An arginine on a loop of the target, an RsmD family RNA methyltransferase from Propionibacteriaceae, presents its long, positively charged side chain to the first helix of an 87-residue minibinder. All structures and binding effects described here come from computational prediction, and none is measured.

Target sequence: MRIIAGLARGQTLRVPPGDRTRPTTDRVREAIFSFLTSWTGNLDAPQDAQLAGLRVLDLFAGSGAIAIEALSRGARQVVLVESDRGAAEVIRANLAATSTAGRAQLVTSTVNAYLSGPATSFDVVWADPPYVMGTQEVNRIIAEVAAKWLADDGIIIVERSCRDESITWPRGFADTWQRRYGETVCCFGRPARNQEEQ

Starting binder: QYFTLNDIAYYLKGYVGLEVRKKVISSYHKFLKEKEKEAGKEATKTAAKKKKLISLAFVEFMEGFAKKSKNRKALEKLLKDFKKLLQ

This is the structural model for those sequences.
């Protein structure tokens, strides 16, 4: 697992124990971040500034690969939520090794506990929930994020198994789509809003 | 009183939505690149000098850009407020 672009490009990340057989691939991360970069208008910026100004929430952060990729590409701040103490130590080591800790906040708690606290909005919310989490609970998390934690023109990205039941987006999420990468399906959703025309 | 590129990108979010923000940022980066060439290495030698160049270039850029935009009112308000932050 390796950072693809920006300040930490080419650095290898440590992976938490017990998740060795099917990690999110570097290829999947590259595809999704290429999409995110095109959305920001920063395509002409250096790779380390292409996500400048964006706040990113990494729910179920795991190794921190998503968060660190965003920070490497210039994200203003990332919040990582990870409840497993061993995975949290791996995240701290990866943040230190990539020199990205100064713009990262690691929250060692469950996603439910984090989302129950005082809300702030994020431009990108990424969720890779554990396999055992049922679709009804994933839908509840998406709804809570959409209601309190997502910027007006933000995007939610959810990683699912191709065998999982389809998620349900909140009302007003008319711009939704999926991309399949083997056994993984990445689900994208954002509000259908026309605020830019005002 | 002076700001980084990250600060300015974040500041824009308070005034315009994503599609307008994309246009502003893309155009400003091109403008800034030319200003950095004109200013030379000394103007970007320290973080403080770099912030000054970035902030003043943004003011100059926006004075021209806002007048030609479909979002003129929001961008002119943004510029007025930004200038106050530099004082």
């Amino acid at each position: 697992m390796r950072i693809i672009a920006g300040l930490a490009r080419g650095q290898t990340l440590r992976v938490p124990p017990g998740d060795r057989t099917r990690p999110t691939t570097d290829r999947v991360r590259e595809a999704i971040f290429s999409f995110l970069t095109s959305w920001t208008g920063n395509l002409d910026a250096p790779q380390d500034a292409q996500l400048a100004g964006l706040r990113v929430l990494d729910l179920f952060a795991g190794s921190g690969a998503i968060a660190i990729e965003a920070l490497s590409r210039g994200a203003r701040q990332v919040v990582l939520v990870e409840s497993d103490r061993g995975a949290a130590e791996v995240i701290r080591a990866n943040l230190a090794a990539t020199s990205t800790a100064g713009r990262a906040q690691l929250v060692t708690s469950t996603v439910n506990a984090y989302l129950s606290g005082p809300a702030t909005s994020f431009d990108v919310v990424w969720a890779d929930p554990p396999y055992v989490m049922g679709t009804q609970e994933v839908n509840r998390i998406i709804a809570e994020v959409a209601a309190k934690w997502l910027a007006d023109d933000g995007i939610i990205i959810v990683e699912r198994s191709c065998r999982d039941e389809s998620i349900t987006w909140p009302r007003g999420f008319a711009d939704t789509w999926q991309r399949r990468y083997g056994e993984t399906v990445c689900c994208f959703g954002r509000p259908a809003r026309n605020q830019e025309e005002q | 009183q002076y700001f980084t590129l990250n600060d300015i990108a974040y500041y824009l979010k308070g005034y315009v939505g994503l599609e307008v923000r994309k246009k502003v940022i893309s155009s400003y980066h091109k403008f800034l690149k030319e200003k950095e060439k004109e200013a030379g290495k000394e103007a970007t030698k320290t973080a403080a000098k770099k912030k000054k160049l970035i902030s003043l270039a943004f003011v100059e850029f926006m004075e021209g850009f806002a007048k030609k935009s479909k979002n003129r009112k929001a961008l002119e308000k943004l510029l007025k407020d930004f200038k106050k932050l530099l004082q």

Each design makes one edit to the parent sequence, meaning the best binder so far.

## Design 1

Problem: How does Lys13Arg, in binder helix 1, fare?

Solution: It ranks worse. Lys13 hydrogen-bonds to the target's Gly53 backbone and forms a salt bridge with Asp123, whereas the variant cannot be placed confidently. Charge is conserved, so arginine's broader tip may be the obstacle.

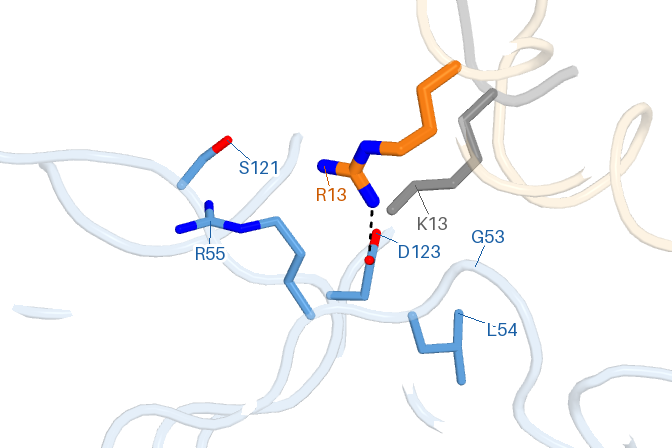
Lys13Arg near target Gly53 and Asp123, with the old side chain gray, the new orange and target residues blue. These views use one predicted model apiece and draw its polar contacts as dashes; only those that persist from model to model count as bonds in the text.

## Design 2

Problem: What does Tyr10Asp do in helix 1?

Solution: Predicted affinity is about the same, and the edit is dropped. Tyr10 rests against target Arg76; aspartate keeps that contact and adds salt bridges to Arg55 and Arg76. Binder Lys13 now lies near target Arg55, and their repulsion may offset the gain.

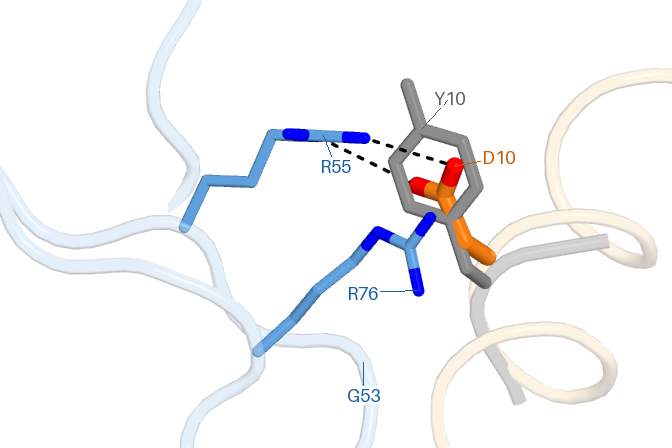
Tyr10Asp with target Arg55 and Arg76.

## Design 3

Problem: How does Ile25Pro, in helix 2, compare?

Solution: Predicted affinity is lower. Isoleucine's packing against target Asn42 gives way to an uncertain binding mode. Proline lacks a backbone amide hydrogen and probably distorts the helix.

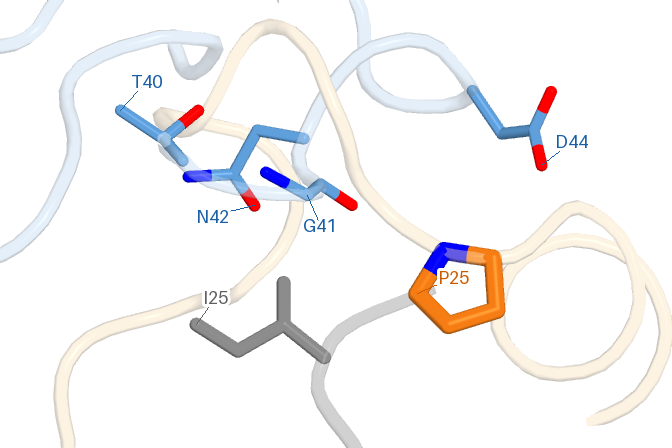
Ile25Pro overlaid on the parent's pose, near target Gly41 and Asn42.

## Design 4

Problem: What follows from Asn6Lys in helix 1?

Solution: The edit is predicted to diminish binding. Asn6 nestles against target Ala52 and Arg76 and hydrogen-bonds to the Gly53 and Gly74 backbones. No reliable complex emerges with lysine, which may be too long and repelled by Arg76.

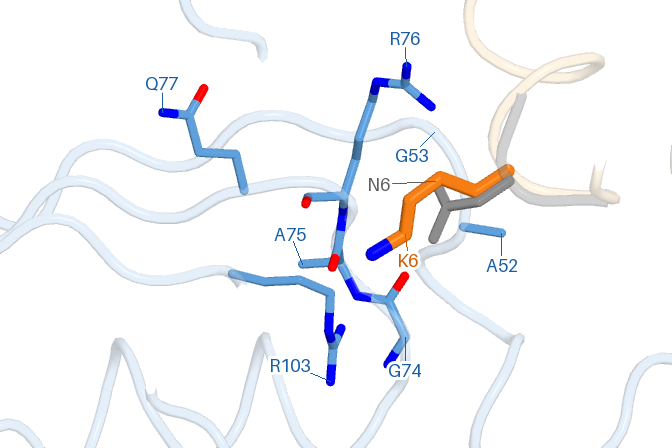
Asn6Lys overlaid on the parent's pose, near target Gly53, Gly74 and Arg76.

## Design 5

Problem: Where does Asn71Asp, in a binder loop, rank?

Solution: About level with the parent sequence, which stays. Neither residue touches the target consistently, so the added charge seems to have no partner.

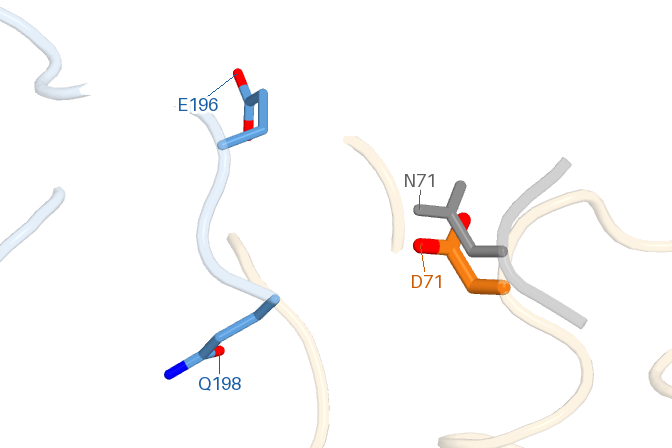
Asn71Asp with target Glu196 and Gln198.

## Design 6

Problem: How does Asn6Gln fare in helix 1?

Solution: It ranks worse. The binder's placement, previously with hydrogen bonds to target Gly53 and Gly74, becomes doubtful. Glutamine keeps the amide but adds a methylene, suggesting that length matters here.

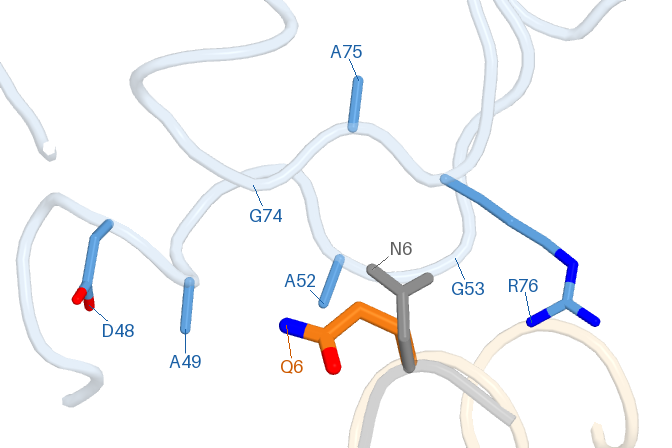
Asn6Gln overlaid on the parent's pose, near target Gly53, Gly74 and Arg76.

## Design 7

Problem: What is the effect of Lys30Leu in helix 2?

Solution: The ranking is essentially unchanged, and lysine stays. A salt bridge to target Asp44 becomes a glancing contact, so that charge pair appears dispensable.

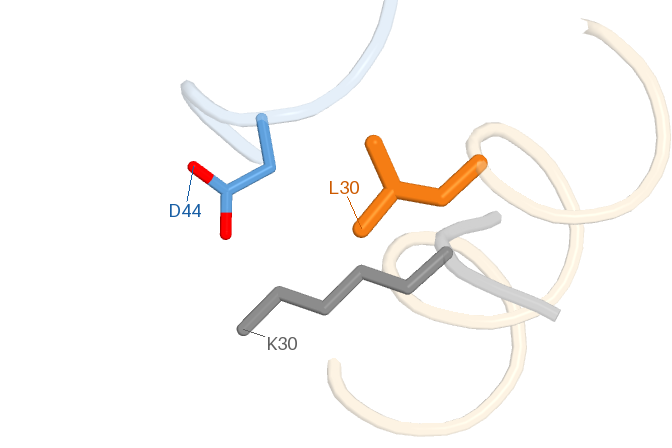
Lys30Leu beside target Asp44.

## Design 8

Problem: What does Asp7Tyr do in helix 1?

Solution: It lowers predicted affinity. Asp7 forms a salt bridge with target Arg76, while the variant has no dependable placement. Lost charge, added bulk or both could be responsible.

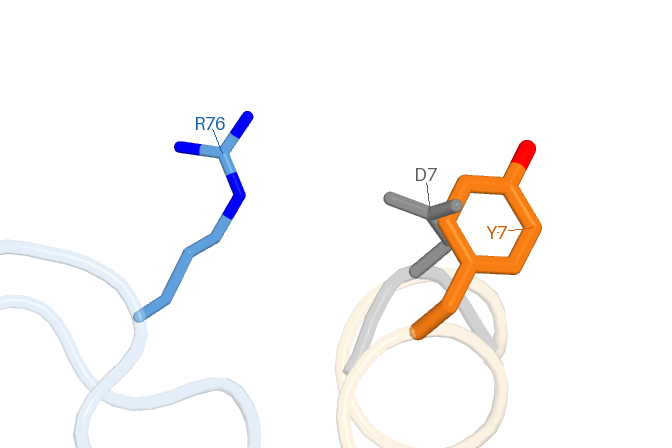
Asp7Tyr beside target Arg76.

## Design 9

Problem: Where does Arg21His, in helix 2, rank?

Solution: Worse than the parent sequence. Arg21 pairs with the negative charge of target Asp153, and with histidine the complex is uncertain. Shorter and mostly neutral, histidine probably cannot replace that salt bridge.

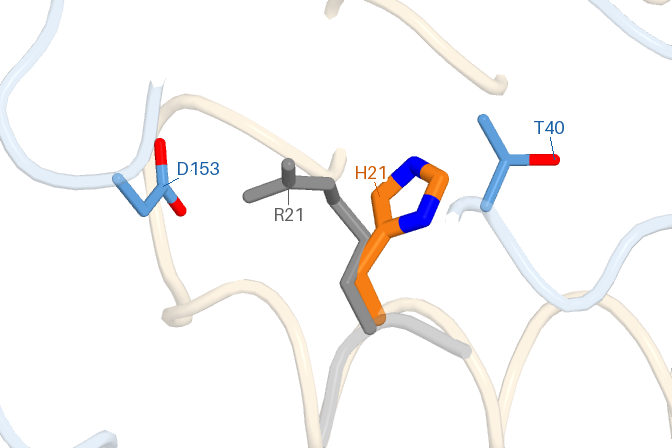
Arg21His with target Thr40 and Asp153.

## Design 10

Problem: How does Tyr10Arg, in helix 1, compare?

Solution: Binding is predicted to diminish. Tyrosine lies against target Arg76, but the variant finds no convincing fit. The target's Arg55 and Arg76 plausibly repel another positive charge, consistent with their tolerating aspartate.

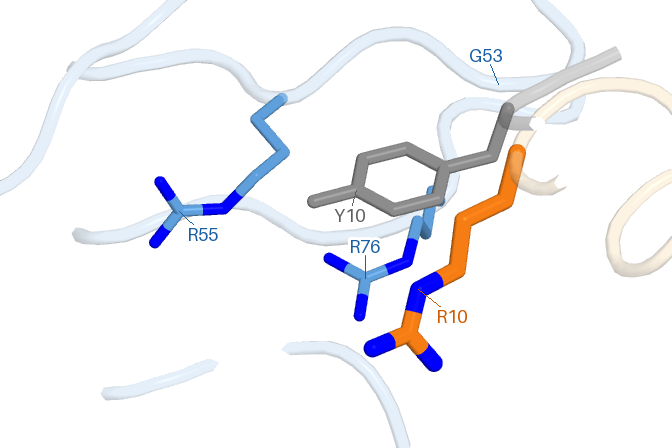
Tyr10Arg with target Arg55 and Arg76.

## Design 11

Problem: What follows from Asn6Asp in helix 1?

Solution: This design ranks better and becomes the parent sequence. Aspartate keeps the hydrogen bond to target Gly53 and gains a salt bridge to Arg76, giving up the Ala52 and Gly74 contacts and a backbone hydrogen bond to Arg76. Binder His29 also settles against target Asp44. Unlike lysine or glutamine, aspartate matches asparagine's size and adds a complementary charge, which likely explains the gain.

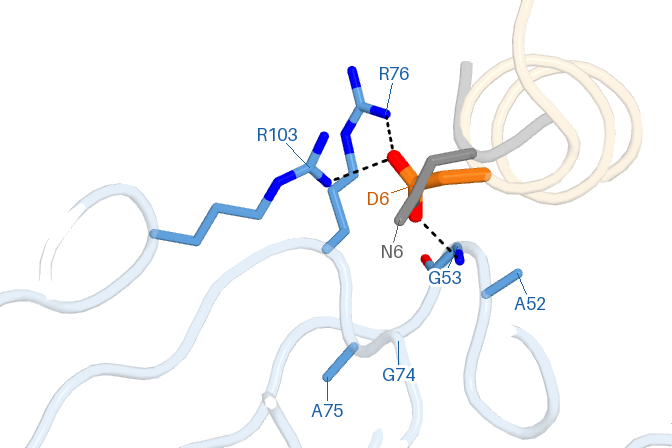
Asn6Asp with target Gly53, Gly74 and Arg76.

## Design 12

Problem: What is the effect of Lys33Thr in helix 2?

Solution: Predicted affinity is lower. Lys33 only grazes target Asp44, and threonine makes no lasting contact. Binder Ile25 and His29 lose target Asn42, while binder Lys22 and His29 gain hydrogen bonds to the target backbone. These mixed changes give no clear explanation, though threonine's poor helix propensity may contribute.

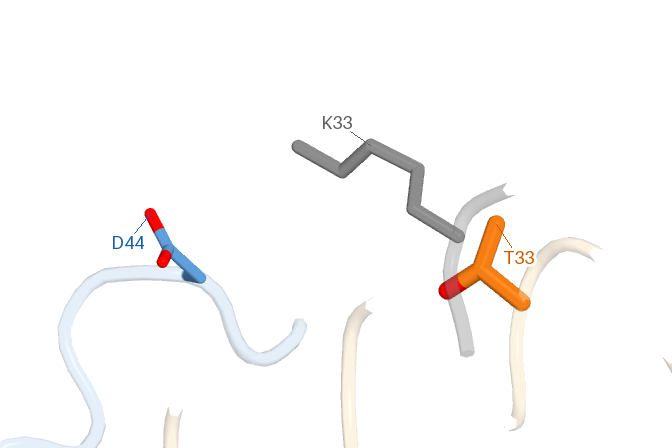
Lys33Thr beside target Asp44.

## Design 13

Problem: How does His29Tyr fare in helix 2?

Solution: It ranks about the same and is not kept. Tyrosine retains contact with target Ala45 but loses the Asp44 packing and the Asn42 hydrogen bond. Binder Ile25 also leaves Asn42, so contacts with that target residue seem inessential.

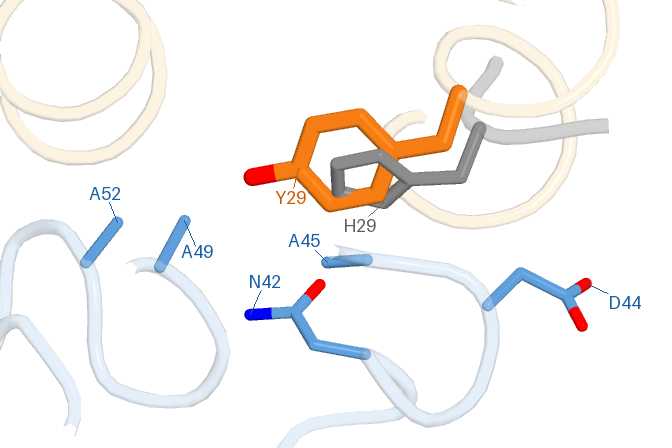
His29Tyr with target Asn42, Asp44 and Ala45.

## Design 14

Problem: Where does Tyr10His, in helix 1, rank?

Solution: It ranks worse. Both rings lean on target Arg76, so the contacts do not explain the difference. The smaller ring may cover the arginine less well, without aspartate's compensating charge.

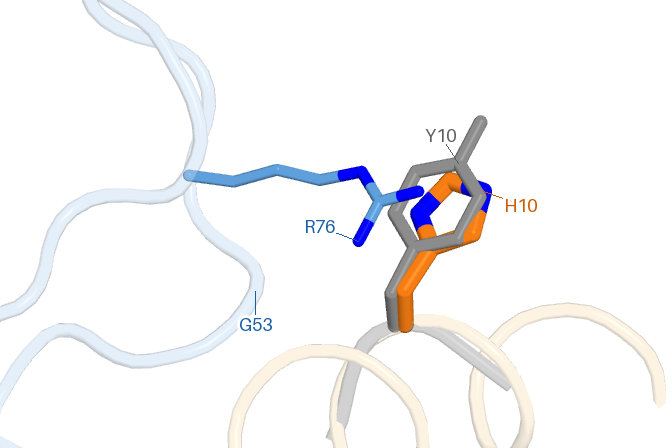
Tyr10His with target Gly53 and Arg76.

## Design 15

Problem: What does Lys22Glu do in helix 2?

Solution: Predicted affinity is far lower. Lys22 lies along target Trp39, Thr40 and Gly41, whereas the variant cannot be positioned reliably. A target helix ends here, and its exposed backbone carbonyls probably favor a positive charge over a negative one.

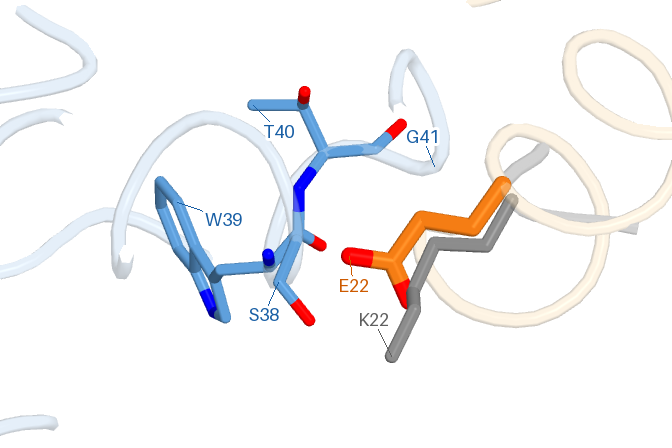
Lys22Glu overlaid on the parent's pose, near target Trp39, Thr40 and Gly41.

## Design 16

Problem: How does the loop edit Asn71His compare?

Solution: It is predicted to boost binding and is carried forward. In the current parent sequence, Asn71 merely brushes target Glu197 and Gln198; histidine packs against both and hydrogen-bonds to the Gln198 backbone. Its ring may reach farther than asparagine or aspartate, although aspartate is tested in an earlier parent sequence.

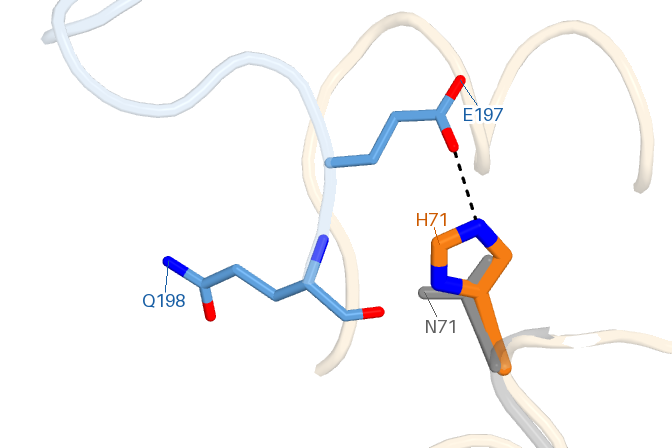
Asn71His with target Glu197 and Gln198.

## Design 17

Problem: What follows from Ile25Asn in helix 2?

Solution: The design ranks far better, and the edit is kept. Isoleucine only rests against target Asn42; asparagine also touches Gly41 and hydrogen-bonds to the Thr40 backbone. Its amide plausibly caps the target helix, as neither isoleucine nor proline can. Binder Ser26 gains a backbone-to-backbone hydrogen bond with target Gly41, and binder Leu5 meets target Pro46, while binder Asp7 loses its salt bridge to target Arg76.

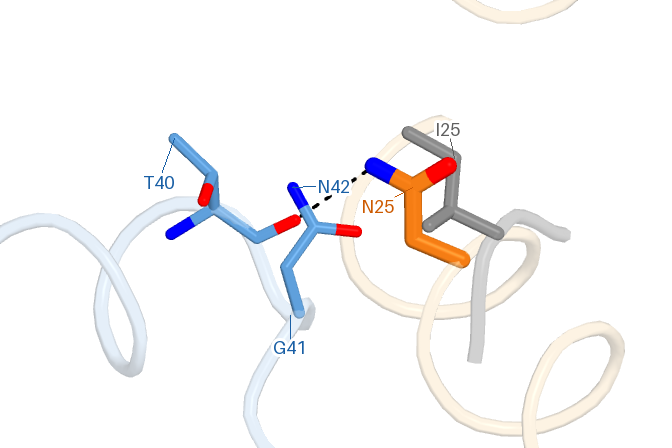
Ile25Asn with target Thr40, Gly41 and Asn42.

## What the target wants

The best design combines Asn6Asp, Asn71His and Ile25Asn. It ranks far better than the start and has a confidently predicted interface.

Final binder: QYFTLDDIAYYLKGYVGLEVRKKVNSSYHKFLKEKEKEAGKEATKTAAKKKKLISLAFVEFMEGFAKKSKHRKALEKLLKDFKKLLQ

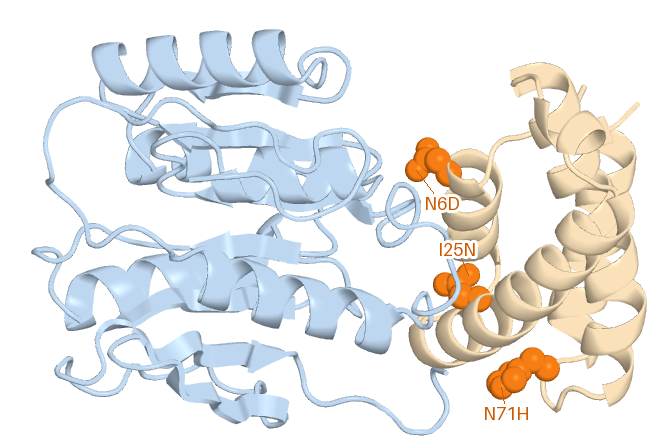
The final complex, with the target pale blue, the binder pale orange and the edited side chains as orange spheres.

On binder helix 1, the predictions favor a short acidic residue at position 6, facing target Arg76 and the Gly53 backbone, and lysine at 13, reaching target Asp123. Position 10 accepts tyrosine or aspartate. Aspartate is preferred to tyrosine at 7, though its salt bridge is absent from the final model.

On helix 2, they favor arginine at 21 for target Asp153, with lysine at 22 and a small hydrogen-bonding amide at 25 against the target stretch from Trp39 to Asn42. Lysine is preferred to threonine at 33, while 29 and 30 each tolerate the replacement tried. In the loop, histidine at 71 reaches the target's C-terminus. Binder Leu5, Ala9 and Leu18 supply further packing but remain untested.

The predictions argue against longer side chains at 6 and 13, added positive charge near target Arg76, histidine at 10 or 21, proline at 25 and, most strongly, glutamate at 22.